Scientist: The target is a NodB homology domain-containing protein from Bacillota, possibly just one domain of it, and the binder is a 93-residue minibinder.

Target sequence: MNNFPDKKTIYLTFDDGPSKNTIKILDILKKYKVKATFFVCGNTTEFGKKVYKRIVNEGHAIGNHTFSHNYKVIYSSEEAFLKDLKKLENFLFSVAGVKPKIIRFPGGSNTSIGKKYGGIKLTERLTTKVLLDGYQYFDWNVSSRDATKVTQDKEIIINSVLQDVKDGGNIVLFHDSWPKTTTVEALPTIIEELLKRGYRFDILTKDSFYVHFL

Starting binder: MITEDELLLFRYSNQLRQFALFKKFLRREGYEVDKDASKEEFEELFAGFLEIVMENLSEDGTSVDPDEVQRGFRRLLRRARRRGRRVLRRPRR

The two are predicted to dock like this:
């Protein structure tokens, strides 16, 4: 059963990190005293390990976006997907002491690329399997459109979010990969306006409000 | 020539794989990344190529026209050389 928030709520989510932009986003979130959710990939560098620890230590949620984010591999079979997911889960435990129970499928649960590589029914089997294994997966109901270009125009990002948020729960899709500099630049305006409109900010958890495309 | 499958793998892989594939594609055009090139110059060229790939994807993202990407890539490389970007060098034959 879905757990709708009592008040209008923003769940900021960032896919594909950690990168240098993740640090800048964390600084902004600290300034505004809001928490967010980061669906991270595998980054074995000392920089990546430092960022995972900072995400956790500063009270943000960390979610599993698969270790490799390699669609051809992770969507080749159920076994390949779960192996990649477990690889990141074990890595995050070794680095930051957490085993995330929240995930986001690369491309979303209804991904056309996943269907291309694994067939029409693979993502249906994966969504069922991850729920049975005790995870929760999250799609989104507000897109920033920051990934329709390599580096999207800042005003498009701002307007996309501010025009589409609604009453109730809003899971907002952003990306914090290396080219998303304008996502960073857009974030203060978005947070300030949403605070002015009376939204609260929260993290995603296994038991929180969710959006499922499948 | 860069194949459709290679372009889809490039588009839908993590950053480290994307960088490796991009360097492979550069070598096929007769270039190497200058070992003294700045990270920013490499990333700018790489971002330009990624944009060309994204612009030539089908609406659902499952196919890409490799000939259009190849033409765009060559235009990108010509523009980079005209600007005097030191990220690219041609290995001697």

Where do they meet?

Colleague: The site includes the target's loop residues S68, K149, V150 and W178, along with K20, Y71, I113 and K116 in helices. All structures and binding outcomes here are computed, with no measurement behind them. Each mutant is built on the best design so far, the baseline, and compared with it.

Scientist: What does M54H+T62D do? The binder's M54, in helix 3, rests on target K149 and V150, and its loop residue T62 on S112, I113 and K116.

Colleague: Computed binding goes down. H54 keeps its contacts and hydrogen-bonds to the target's T148 backbone, while D62 retains only K116, adding a hydrogen bond there. Lost packing at 62 may be the cost, though neither edit is isolated.

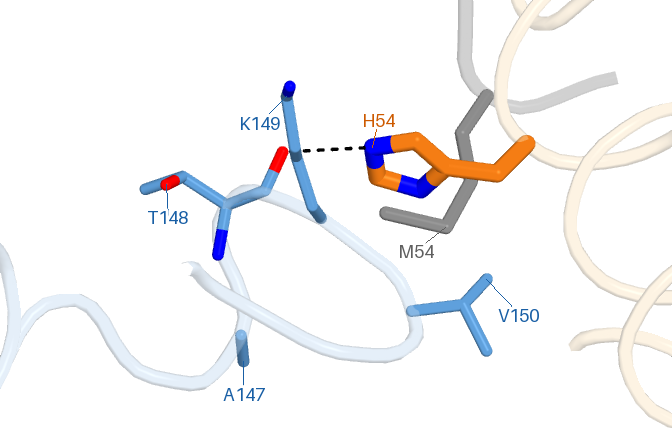
M54H beside target T148, K149 and V150, with the old side chain gray, the new one orange and target residues blue. These views use one predicted model apiece and draw its polar contacts as dashes; the text follows the consensus of the predictions, so the two can differ.

Scientist: And K39E? That helix 3 lysine has no lasting contact with the target.

Colleague: It is computed to be favorable and joins the baseline. E39 forms a salt bridge with target K20, so a like charge has probably given way to attraction. Binder S13 also gains a backbone hydrogen bond with H69, and binder L16 settles against N43 and T45.

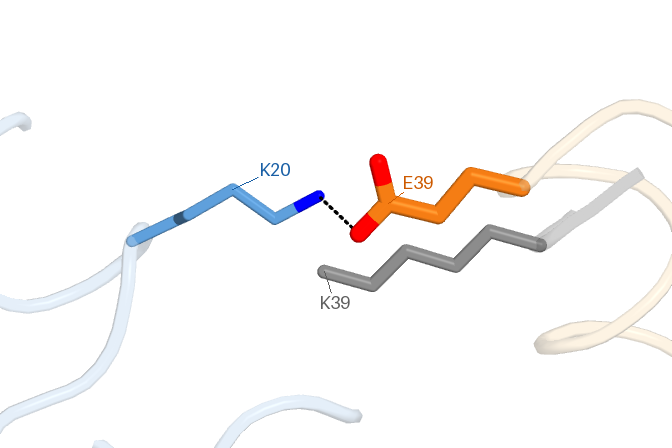
K39E with target K20.

Scientist: What about L16E, replacing that helix 2 leucine on target N43 and T45?

Colleague: Computed binding drops. E16 hydrogen-bonds to target T44, but the packing disappears, as do the bonds from binder S13 to H69 and binder Q18 to W178. A partly buried charge may suit this spot less than a nonpolar group.

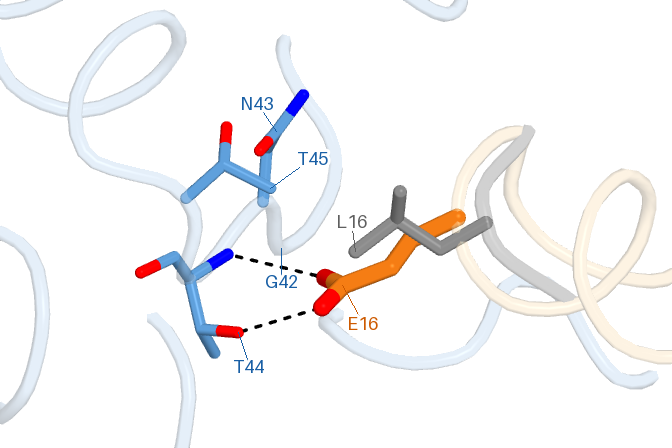
L16E beside target N43, T44 and T45.

Scientist: Also in helix 2, Q15 lies against target W178 and R17 grazes N70. How does Q15E+R17Y fare?

Colleague: The pair is computed to be unfavorable. E15 still touches W178, and Y17 finds no stable partner. Binder D60 gains a hydrogen bond to S112, but Q18 and L50 lose their hold on target W178, which may matter more.

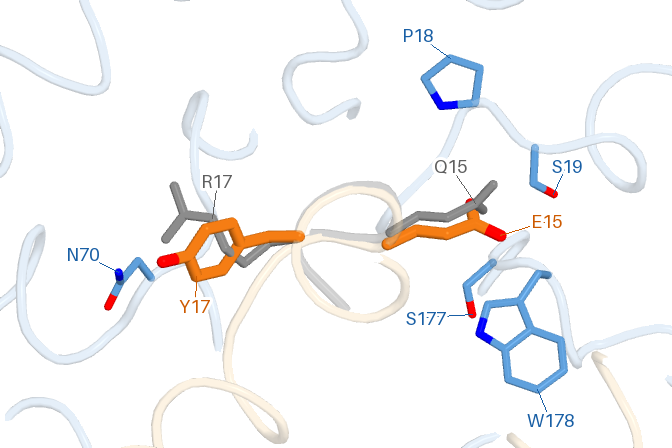
Q15E+R17Y with target P18, N70 and W178.

Scientist: Y12, in helix 1, packs against target Y71 and I113 and shares a backbone hydrogen bond with Y71. What happens with Y12N?

Colleague: Computed binding falls sharply. N12 touches Y71 but loses I113 and the backbone bond, and binder D5 loses its salt bridge to K72. In this baseline, the large ring probably helps seat the surrounding segment.

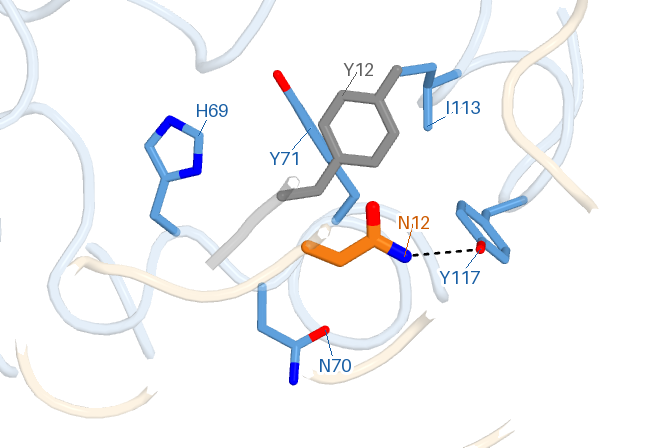
Y12N among target H69, Y71 and I113.

Scientist: Take N14S+L50F. The binder's loop residue N14 hydrogen-bonds to the target backbone at F67 and S68, and L50 in helix 3 contacts V150 and W178.

Colleague: That is computed to be strongly unfavorable. The binder cannot be placed reliably, so there are no contacts to interpret. Serine could be too short, or phenylalanine too bulky.

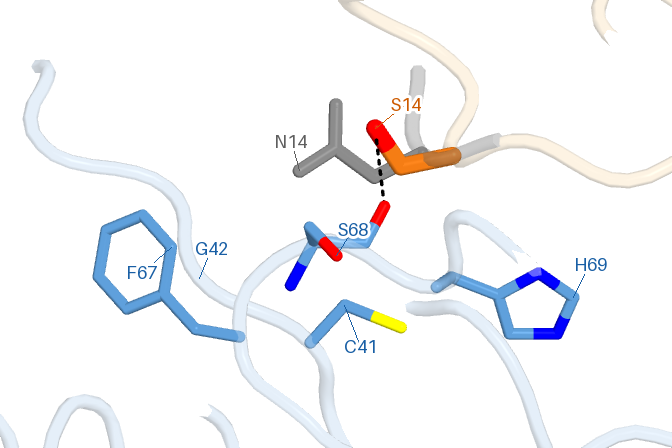
N14S beside target G42, F67 and S68.

Scientist: What of E43R? This helix 3 glutamate pairs with target K20 and leans on W178.

Colleague: Computed binding is about level, so the baseline stays. R43 still touches W178. Both salt bridges to K20 vanish, but binder N14 and Q15 gain hydrogen bonds to the target backbone, perhaps compensating.

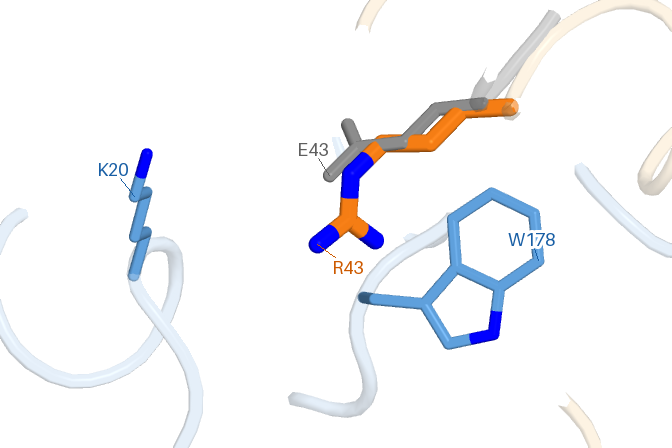
E43R with target K20 and W178.

Scientist: And Y12N+M54D? The tyrosine sits on target Y71 and I113, the methionine along T148, K149 and V150.

Colleague: Computed binding goes far down. N12 keeps only Y71, D54 keeps only V150, and binder E39 loses K20. Thinner packing at two separate patches is a plausible cause.

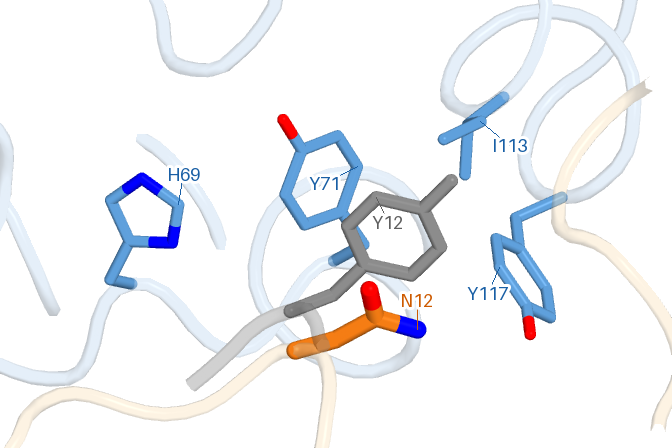
Y12N near target Y71, I113 and Y117.

Scientist: How about D5E, lengthening the helix 1 acid that pairs with target K72?

Colleague: It is computed to be roughly neutral and is not kept. The salt bridge survives, suggesting that either acid can reach, although binder T62 slips off S112.

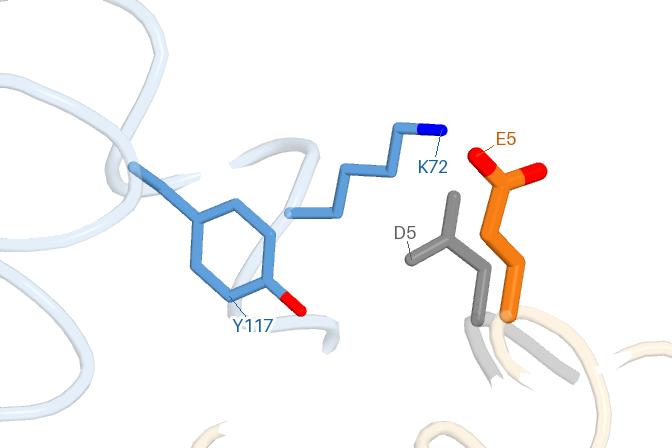
D5E with target K72 and Y117.

Scientist: Y12K+E43K puts lysines where the binder meets target Y71 and I113, and K20 and W178. What follows?

Colleague: A steep fall in computed binding, with no dependable bound arrangement. Added positive charge may sit poorly on this lysine-rich site, but since arginine is tolerated at 43, the edit at 12 is the likelier suspect.

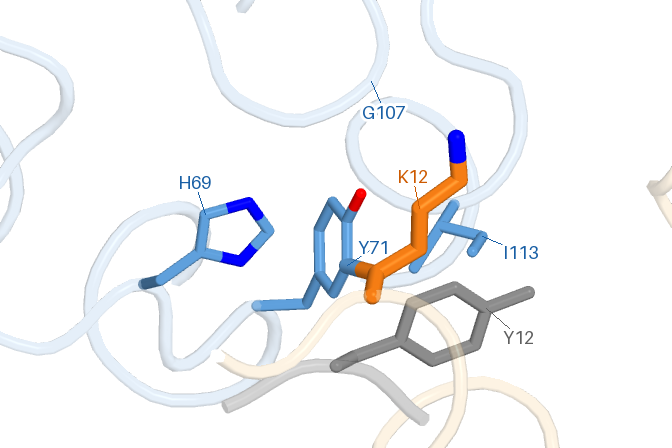
Y12K beside target H69, Y71 and I113.

Scientist: What about S13Q+M54N? The binder's loop serine pairs backbones with target H69, and M54 spans T148 to V150.

Colleague: This mutant is computed to be very unfavorable. Q13 hydrogen-bonds to the H69 backbone, and N54 to those of V150 and T151. However, the binder shifts, breaking its bonds from Y12 to Y71 and N14 to F67. The new bonds apparently do not repay that displacement.

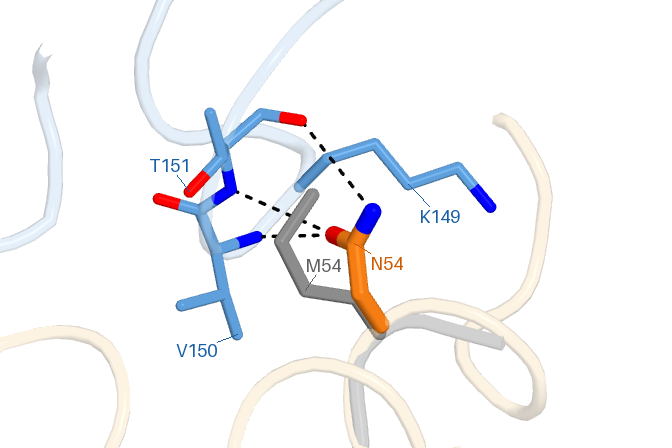
M54N with target K149, V150 and T151, the old binder overlaid on the new pose.

Scientist: Consider Y12F+Q15R, with the tyrosine against target Y71 and I113 and the glutamine against W178.

Colleague: Computed binding drops heavily, and no trustworthy placement emerges to explain why. Phenylalanine removes only a hydroxyl, while arginine adds length and charge, but either could be responsible.

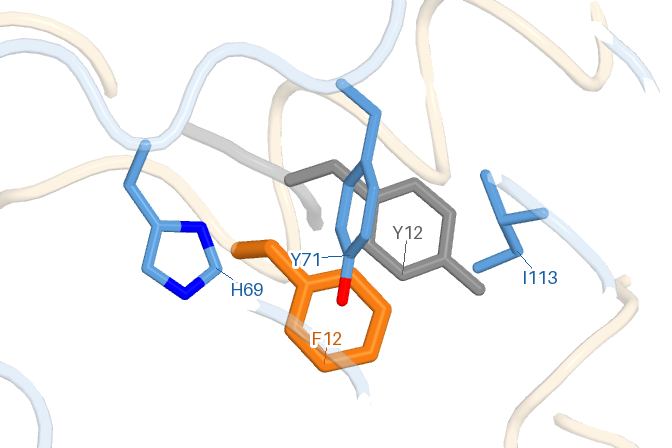
Y12F near target H69, Y71 and I113.

Scientist: And S13G+M54Y, at the serine bonded to target H69 and the methionine along T148 to V150?

Colleague: Computed binding hardly moves, and the baseline stands. G13 only brushes S68 and H69, while Y54 covers K149 and V150. Both may be tolerated, or their effects may cancel.

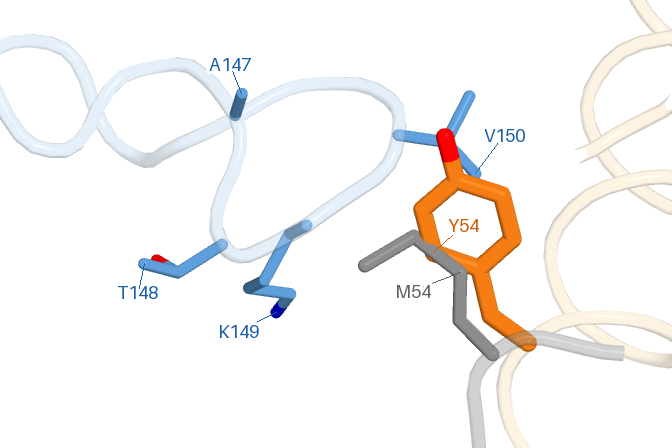
M54Y beside target T148, K149 and V150.

Scientist: What does F46A+M54Y do? F46, in helix 3, rests on target W178, and M54 again lies along T148 to V150.

Colleague: Computed binding goes up, and both edits enter the baseline. A46 still touches W178, and Y54 lies on K149 and V150. Binder Y12, S13 and E51 actually lose hydrogen bonds, so the contacts do not explain the gain. Alanine might ease crowding around W178, but it is never tested alone.

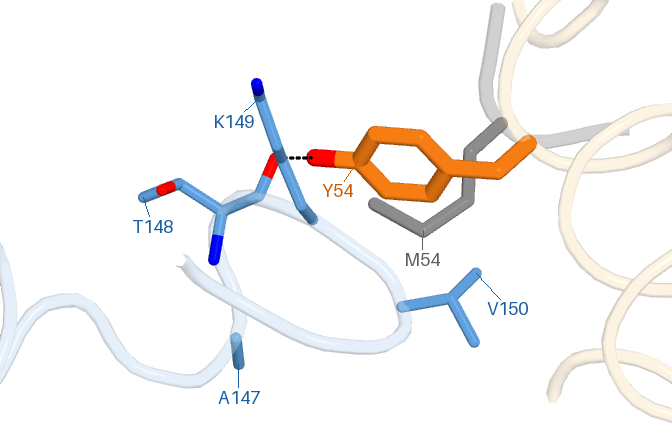
M54Y with target A147 through V150.

Scientist: How does L9E+Y12N fare? In helix 1, L9 skims target N70, and Y12 now contacts Y71 and I113 without its backbone bond.

Colleague: It is computed to be favorable, and both edits carry forward. E9 hydrogen-bonds to N70, while N12 touches Y71 and makes a backbone hydrogen bond to H69. Y12N lowers computed binding in the earlier baseline, so context seems to matter. E9 may supply another anchor, or the tyrosine may have less to offer once its backbone bond is gone.

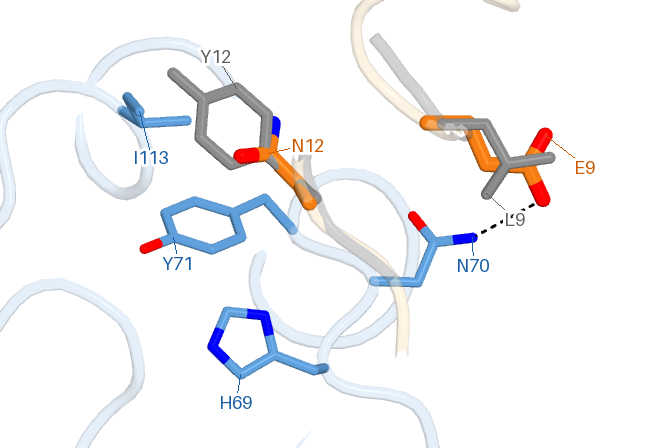
L9E+Y12N with target H69, N70 and Y71.

Scientist: And S13E+A46S? S13 lightly touches target S68, H69 and N70, and A46 sits against W178.

Colleague: Computed binding goes down a long way. E13 presses close to target D16, where like charges probably repel, and the more polar S46 scarcely reaches W178. Binder N14 also loses its hydrogen bonds to G42 and F67.

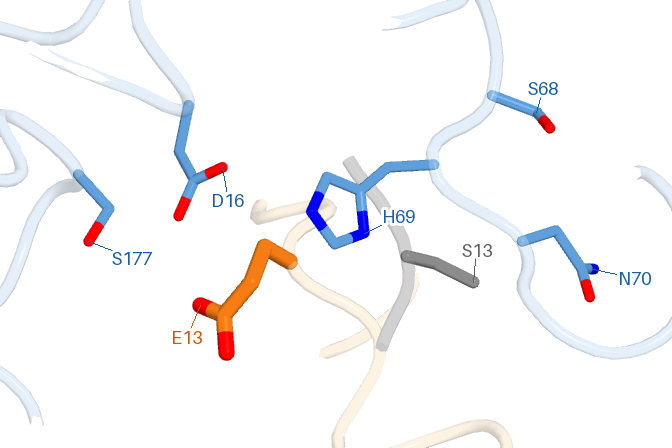
S13E beside target D16, S68 and H69.

Scientist: Which design ranks highest overall?

Colleague: The one carrying L9E+Y12N+K39E+F46A+M54Y. Its computed binding is far above the start's, and its interface is predicted with confidence.

Its sequence: MITEDELLEFRNSNQLRQFALFKKFLRREGYEVDKDASEEEFEELAAGFLEIVYENLSEDGTSVDPDEVQRGFRRLLRRARRRGRRVLRRPRR

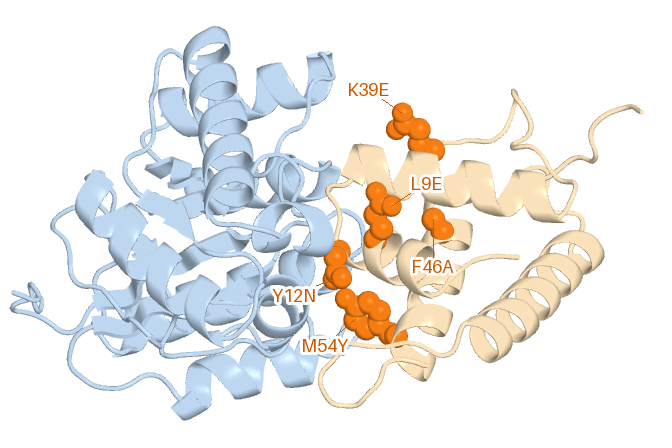
The whole final complex, with the target pale blue, the binder pale orange and side chains that differ from the start as orange spheres.

Scientist: So what does this target want from a binder?

Colleague: The predictions favor surrounding target W178 with binder Q15, Q18, F19, E43, A46, A47 and L50, with a small nonpolar residue sufficient at 46. They favor a large side chain such as tyrosine at 54 over target K149 and V150, leucine at 16 against T45, and keeping threonine at 62 on I113 and K116.

Among polar contacts, they favor acids at binder positions 5 and 39, facing target K72 and K20. Binder E9, N12 and N14 supply hydrogen bonds along the target loop from F67 to N70.

They argue against glutamate at binder position 16, and against asparagine at 12 without its accompanying edits. Less certainly, because these edits come in pairs, they discourage an acid at 13 beside target D16, charge at 15, short polar residues at 54, and altering N14 and L50 together.